A phenylalanine sits on a loop of this target, next to a strand surface lined with charged side chains and close to a greasy helical patch. The target is an alpha-D-phosphohexomutase C-terminal domain-containing protein from Gammaproteobacteria, and the binder is a helical minibinder of 75 residues.

Target sequence: MIPWLLVAGIMSSSGKPLSELVNDRMKLFPCSGEINRKLTDPRGALEVIREHYSADALCVDETDGLSFEFTDWRFNLRMSNTEPVIRLNVESRGDPALMTKQTDEILALLKDQ

Starting binder: SLAGMARYHKIRYEFLLPQAIRAGVRWMKVKARGDSREAKRERRAIMRKLRRLVRKYRENKRMHEMYERLVAAAA

Folding the sequences together gives this model.
């Protein structure tokens, strides 16, 4: 099955091409893209982040690394299987400045690891 | 509260849609690299994630709609 059938099935039909619907939605949710960092202790870094953000998160999901969701932003943080590298993705609801600010704060916390 | 629950589920499903879109884009990028054993394995993993995201989207959208109806009935 082509994965776009799944995506199209949850998006409203509007007569627009799927690529246009995708572009419209992606503009509403600014994202950092995937940021990679080589760390001395990636597992310790995950625990520092977990402890820092747990009290304020609306939702925590650990199916694919560590994902935290808040009212207006979220992030995912996961380890490489083969290198001491951690991968970060941050996104916000309509607020590029919030996305950037939170990305910088997470990277600062990771820097000590 | 009923309104708080409606808002919670709306926040959830609104974030799930761009995640599903990115997974679809990633799947297409891996497909463009060809059909090596590694590429096929990666596409299967992406597809599992995509199915999970779509399921969560639908669940949260249904919950949001249910709580919206309860809010309206209580007004």
């Amino acid at each position: 099955m082509i994965p776009w059938l799944l995506v199209a099935g949850i998006m409203s039909s509007s007569g627009k091409p799927l690529s246009e619907l995708v572009n419209d939605r992606m503009k509403l949710f600014p994202c950092s893209g995937e940021i990679n960092r080589k760390l001395t202790d990636p597992r310790g870094a995950l625990e520092v982040i977990r402890e820092h953000y747990s009290a304020d998160a609306l939702c925590v999901d650990e199916t694919d690394g560590l994902s935290f969701e808040f009212t207006d932003w979220r992030f995912n943080l996961r380890m490489s299987n083969t290198e001491p590298v951690i991968r970060l993705n941050v996104e916000s609801r309509g607020d590029p400045a919030l996305m950037t600010k939170q990305t910088d704060e997470i990277l600062a916390l990771l820097k000590d690891q | 509260s009923l309104a708080g629950m409606a808002r919670y589920h709306k926040i959830r499903y609104e974030f799930l849609l761009p995640q599903a879109i990115r997974a679809g884009v990633r799947w297409m990028k891996v497909k463009a690299r060809g059909d090596s054993r590694e590429a096929k394995r990666e596409r299967r993993a992406i597809m599992r994630k995509l199915r999970r995201l779509v399921r969560k989207y639908r669940e949260n959208k249904r919950m949001h709609e249910m709580y919206e109806r309860l809010v309206a009935a209580a007004a």

Every structure and outcome here is computed; none is measured. The binder's first helix lies across the target's Phe29 and nearby strands, while its second reaches the target's Pro3, Leu6 and Ile10. Each candidate makes substitutions in the parent sequence, the best binder so far, and is compared with it.

## Candidate 1

G4S/Q19R/V25I makes no real difference in the prediction, so the parent sequence stays. Binder Arg19 gains a salt bridge to target Glu69 but lies close to the like charge of target Arg74, and the two effects may cancel. Binder Ile25 touches target Trp4 as valine did, and position 4 makes no steady contact.

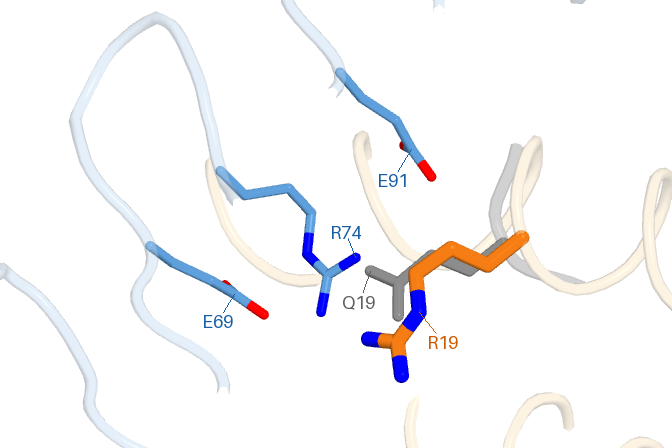
Q19R near target Glu69, Arg74 and Glu91, with the old side chain gray, the new one orange and target residues blue. Dashes in these pictures mark polar contacts in a single prediction; some don't hold up in repeat predictions, and the text doesn't count them.

## Candidate 2

K10E/W27Y/V54I comes out ahead in the prediction and becomes the parent sequence. Binder Tyr27 still rests on target Pro3, binder Ile54 keeps target Leu6 and Ile10, and position 10 stays off the interface. The larger isoleucine may fill the greasy patch better, but these unchanged partners do not explain the gain.

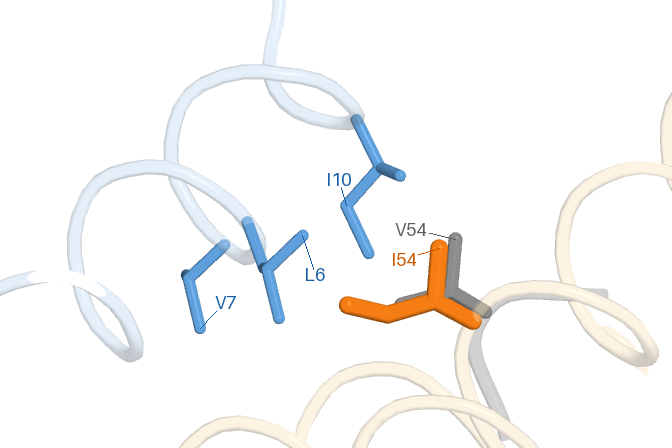
V54I beside target Leu6, Val7 and Ile10.

## Candidate 3

For M28Q, the predicted effect is neutral, and it is not kept. Glutamine lies against target Trp4 just as methionine did, suggesting that this contact does not need a hydrophobic side chain.

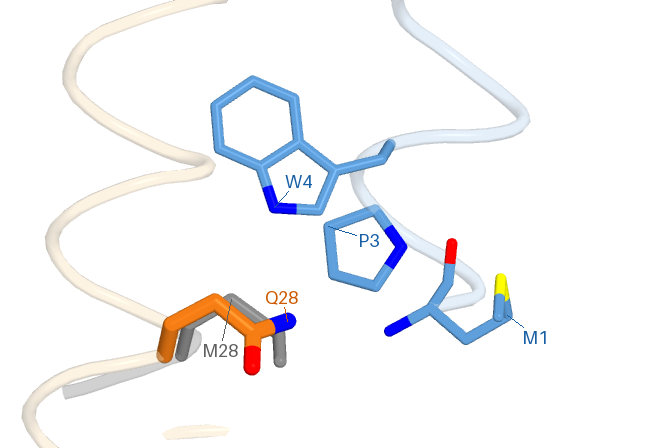
M28Q with target Met1, Pro3 and Trp4.

## Candidate 4

E14D/P18S/Q19Y comes out behind in the prediction and is dropped. Binder Asp14 keeps the salt bridge to target Arg93 and adds one to Arg25. Binder Ser18 trades packing on target Met26 and Phe29 for a hydrogen bond to Glu91, while binder Tyr19 extends from target Arg74 to Asn76. Some neighboring packing is lost, but the new contacts look reasonable and identify no culprit.

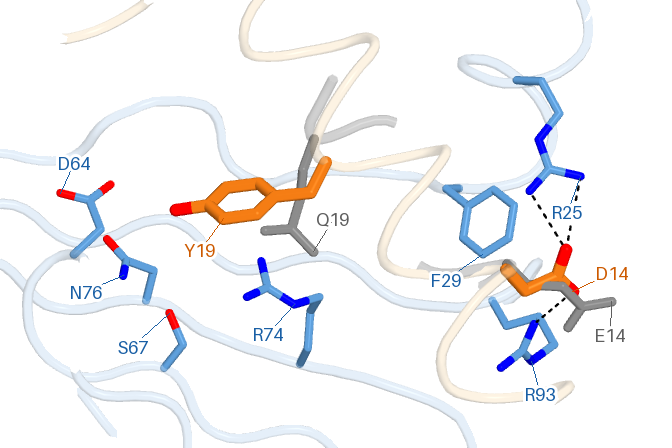
E14D and Q19Y among target Arg25, Phe29, Arg74, Asn76 and Arg93.

## Candidate 5

The predicted effect of E14D/F15M/V25I is negative, leaving the parent sequence in place. Binder Met15 loses the phenylalanine's contacts with target Asp72, Glu91 and Ser92, plausibly because a flexible chain covers less than a flat ring. Binder Asp14 again pairs with target Arg25 and Arg93 but leaves Phe29, and may share the blame. Binder Ile25 stays on target Trp4.

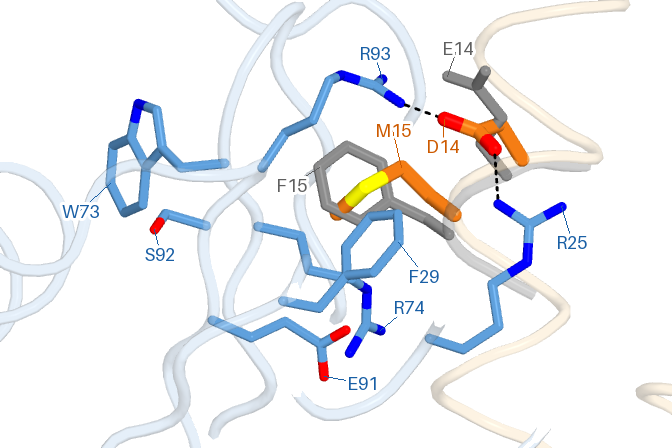
F15M and E14D near target Arg25, Phe29, Trp73, Arg74, Glu91 and Arg93.

## Candidate 6

Y27W comes out level in the prediction, so tyrosine stays. Either ring covers target Pro3. This suggests that the gain in candidate 2 owed more to K10E, V54I or both.

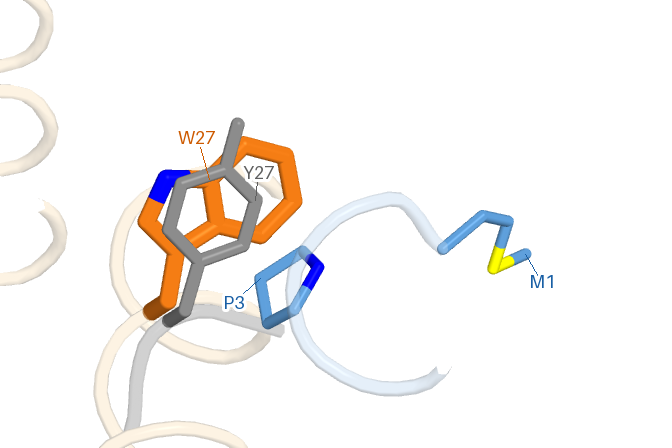
Y27W next to target Met1 and Pro3.

## Candidate 7

With P18S alone, the predicted effect is positive, and the substitution is carried forward. Serine gives up target Met26 but keeps Phe29 and hydrogen-bonds to Glu91. It also restores a backbone amide hydrogen, which may steady the binder's helix. The setback in candidate 4 therefore probably came from E14D or Q19Y.

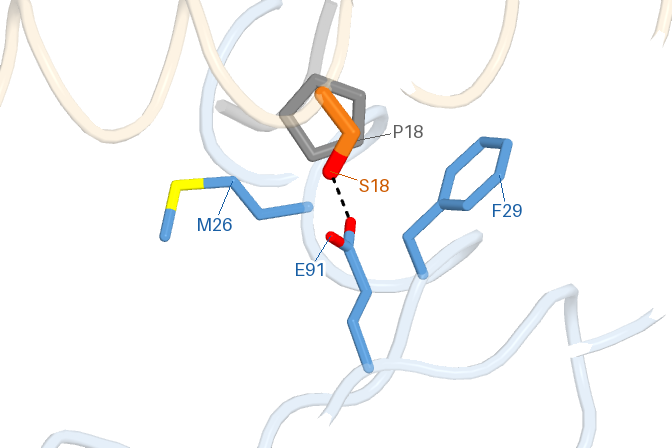
P18S with target Met26, Phe29 and Glu91.

## Candidate 8

L17M/Q19P/R22Q comes out ahead in the prediction, giving a new parent sequence. Binder Met17 adds target Met11 to leucine's partners, Ile10 and Arg25. Binder Pro19 still leans on target Arg74, without glutamine's hydrogen bond. Binder Gln22 only grazes target Asn89, giving up arginine's links to Phe29, Cys31 and Glu91.

Elsewhere, new polar links join binder Arg12 to target Asp61, binder Ser18 to target Arg25, and binder Arg26 to target Asp64. The helix may be seated better, though no single substitution can take the credit.

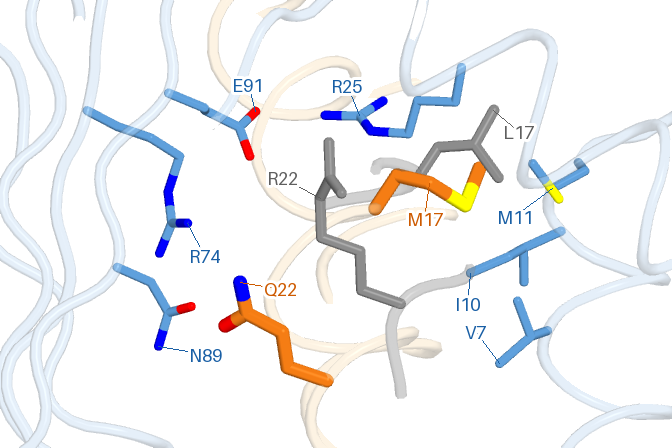
L17M and R22Q near target Ile10, Met11, Arg25, Asn89 and Glu91.

## Candidate 9

L50Y/Y57V/K61N falls far behind in the prediction and is discarded. Binder Tyr50 hydrogen-bonds to the backbone of target Pro3 and swaps Leu6 for Val7. Binder Val57 loses tyrosine's packing and backbone hydrogen bond at target Ile10, while position 61 touches nothing steadily. The pose shifts, pulling binder Ile11 off target Leu58 and Thr71. Extra bulk at 50 or the lost anchor at 57 could be responsible.

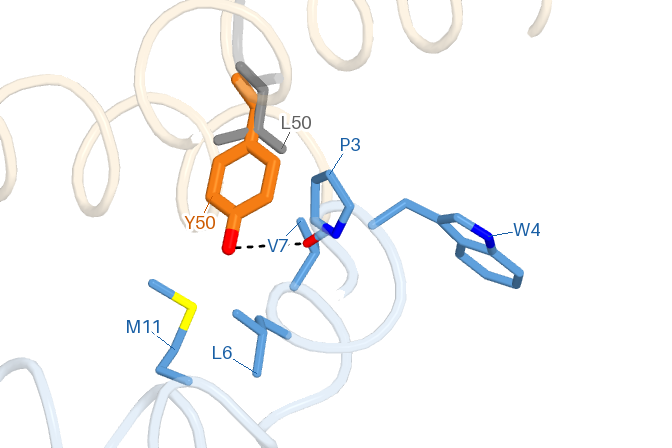
L50Y among target Pro3, Trp4, Leu6, Val7 and Met11.

## Candidate 10

For I21M/G24I/M47K, the predicted effect is negative, and the parent sequence holds. Binder Met21 and Ile24 turn glancing contacts into fuller packing on the target's helices, including Met11 and Trp4 respectively. However, binder Lys47 loses methionine's hold on target Pro3, and binder Phe15 leaves target Asp72. Added bulk here may disturb the fit elsewhere.

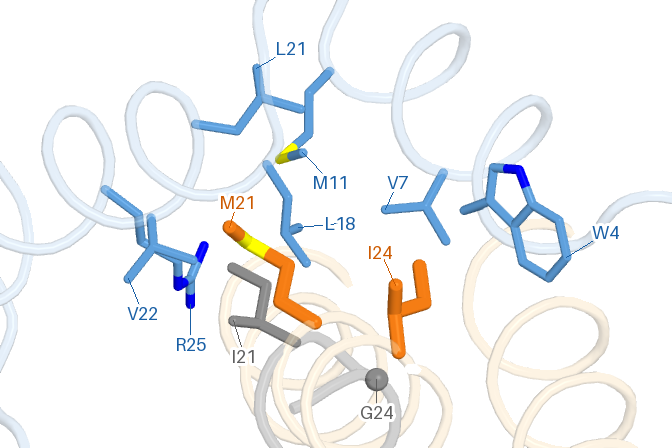
I21M and G24I facing target Trp4, Val7, Met11, Leu18, Leu21, Val22 and Arg25.

## Candidate 11

M17L/P19Q/R26E comes out well behind in the prediction and is not adopted. Binder Leu17 keeps methionine's partners, and binder Gln19 regains its hydrogen bond to target Arg74. Binder Glu26 loses arginine's salt bridge to target Asp64 and its packing on Arg78. Reversing the charge near that aspartate is a plausible cause, though it is not tested alone.

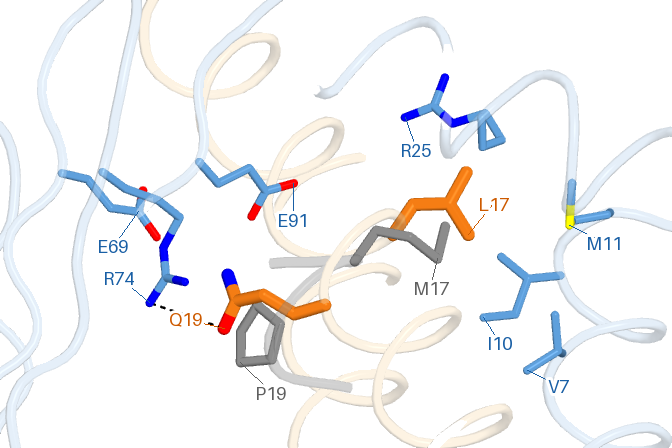
M17L and P19Q with target Ile10, Met11, Arg25, Glu69 and Arg74.

## Candidate 12

The predicted effect of I11M/F15S/M28Q is strongly negative, so the set is rejected. No reliable binding position emerges. In the parent sequence, binder Ile11 covers target Leu58 and Thr71, and binder Phe15 spans target Phe29, Trp73, Arg74 and their neighbors. Serine cannot fill that space. Since M28Q was neutral earlier, suspicion falls on the other two.

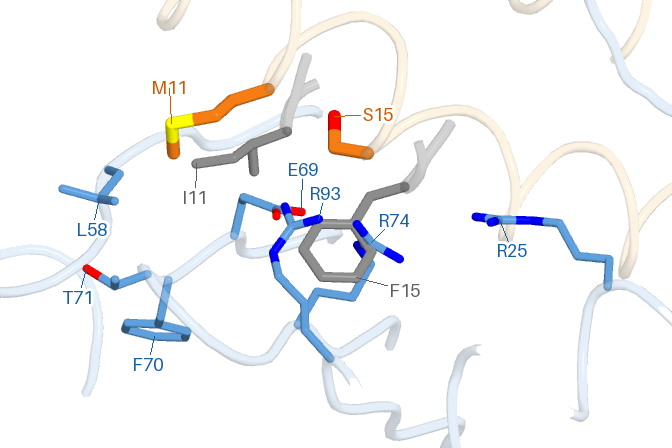
F15S and I11M near target Leu58, Glu69, Thr71, Arg74 and Arg93.

## Candidate 13

E14Q/A20V/Q22I lands far behind in the prediction and is set aside. Binder Gln14 keeps target Phe29 and Arg25, but the salt bridge to Arg93 becomes a hydrogen bond. Binder Val20 only brushes target Val7, and binder Ile22 settles against target Asn89. The lost charge may matter, as may placing two beta-branched residues in a helix.

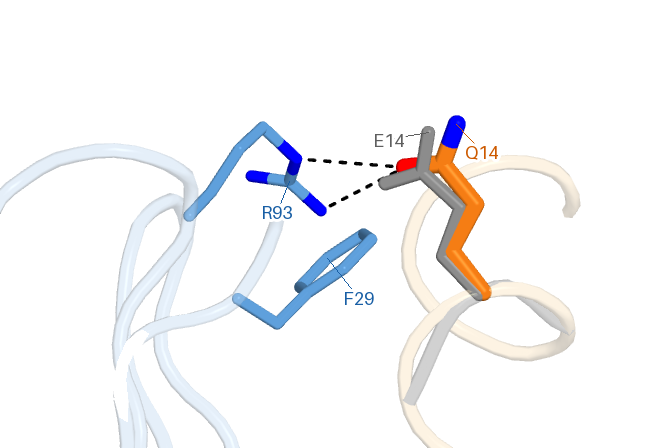
E14Q beside target Phe29 and Arg93.

## Candidate 14

R12P has a large negative predicted effect and is not kept. The binder no longer docks convincingly. Arginine lay on target Cys59 and paired with Asp61 and Glu69. Proline offers those acids no charge and may also distort the helix at this point.

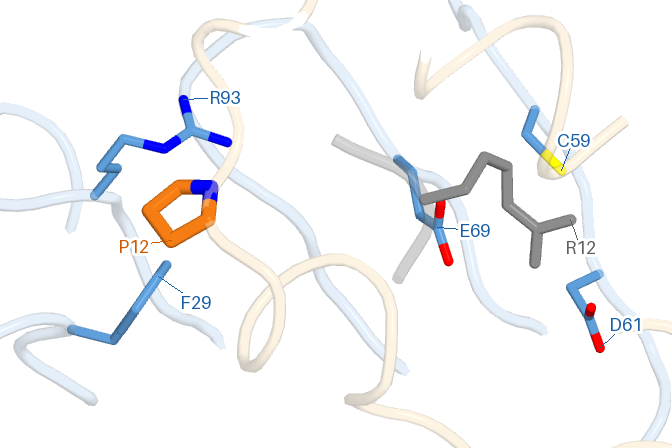
R12P, laid onto the parent sequence's pose, near target Cys59, Asp61 and Glu69.

## Candidate 15

M17D also comes out far behind in the prediction, and methionine stays. The modelled complex becomes too uncertain to read. Methionine nestled against target Ile10, Met11 and Arg25, and a short, charged aspartate probably suits this largely greasy spot poorly, despite the nearby arginine.

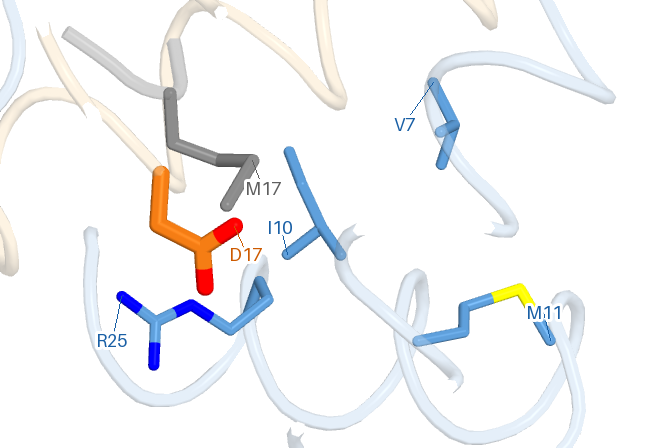
M17D with target Val7, Ile10, Met11 and Arg25.

## Candidate 16

With R7E/M17L/V25A, the predicted effect is negative, and the parent sequence is retained. Binder Glu7 removes a like-charge approach to target Arg93 but forms no steady contact, and binder Ala25 picks up target Trp4. Binder Leu17 loses target Met11, which may outweigh both.

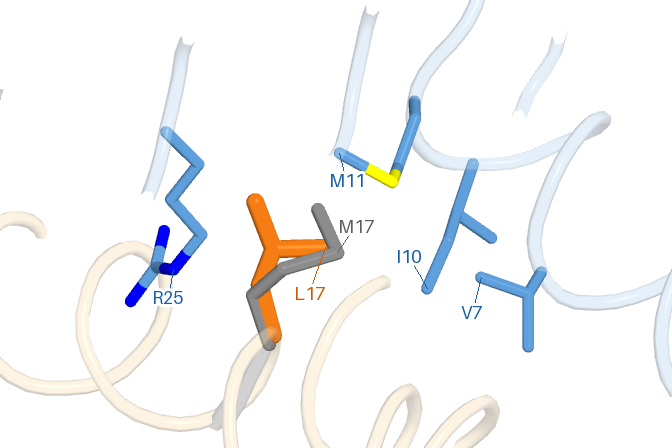
M17L near target Val7, Ile10, Met11 and Arg25.

## Candidate 17

S18D/M28F/K49Y ends up far behind in the prediction and is dropped. It yields no trustworthy docking arrangement. Binder Ser18 had hydrogen-bonded to target Arg25 and Glu91, and aspartate could repel that glutamate. Tyrosine also cannot replace the salt bridge from binder Lys49 to target Asp64. Binder Met28 had no steady contact to lose.

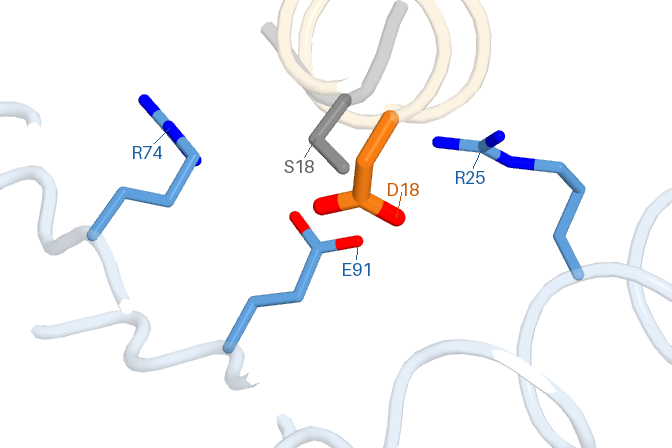
S18D with target Arg25, Arg74 and Glu91.

## Candidate 18

R7K/M17L/Q22M comes out behind in the prediction and is not carried forward. Binder Lys7 makes no steady contact, and binder Met22 skims target Asn89 as glutamine did. Binder Leu17 this time loses target Arg25. Every return to leucine has accompanied a setback, hinting that methionine fits better, although other substitutions always came with it.

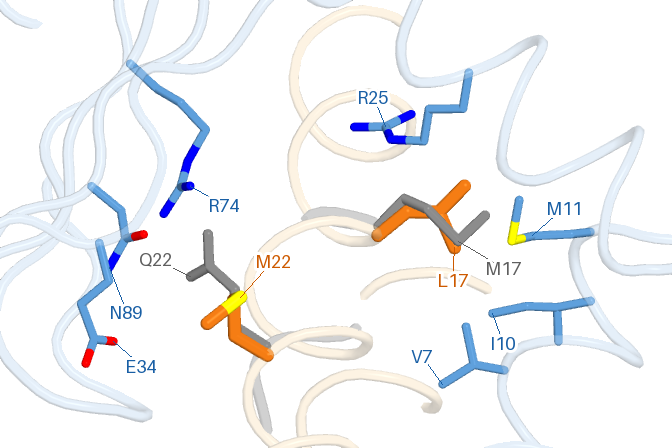
M17L and Q22M among target Ile10, Met11, Arg25, Arg74 and Asn89.

## The resulting design

The best design is candidate 8, which carries K10E/L17M/P18S/Q19P/R22Q/W27Y/V54I. It comes out far ahead of the starting binder in the prediction, with a confidently modelled interface.

Final binder: SLAGMARYHEIRYEFLMSPAIQAGVRYMKVKARGDSREAKRERRAIMRKLRRLIRKYRENKRMHEMYERLVAAAA

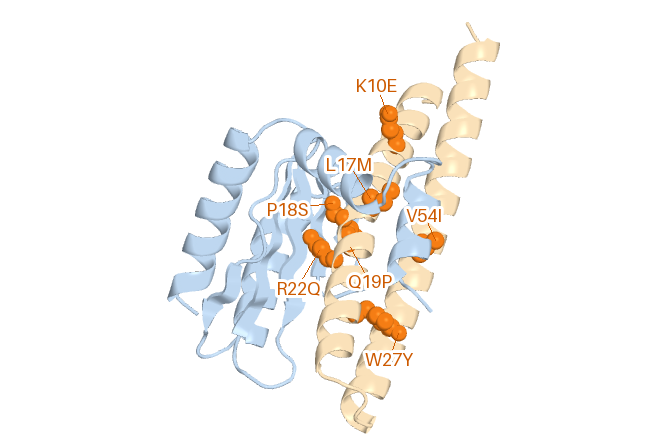
The final complex, with the target pale blue, the binder pale orange and the side chains that differ from the start as orange spheres.

## What this target wants

The predictions favor a first helix that matches each patch it crosses. Single substitutions support arginine at binder position 12, facing target Asp61 and Glu69; methionine over aspartate at 17, against target Ile10 and Met11; and serine over proline at 18, beside target Glu91.

Grouped substitutions suggest, less firmly, keeping binder Ile11 on target Leu58, binder Phe15 between target Phe29 and Arg74, and binder Glu14 paired with target Arg93. They also favor binder Arg26 and Lys49 near target Asp64, and binder Met47, Leu50, Ile54 and Tyr57 along the target's greasy helix. Binder position 27 accepts tyrosine or tryptophan, and 28 appears tolerant of glutamine.

The predictions argue against proline at binder position 12 and an acid at 17, and probably against acids at 18 or 26 and smaller side chains at 15 or 57. Extra contacts alone are no guarantee of better predicted binding.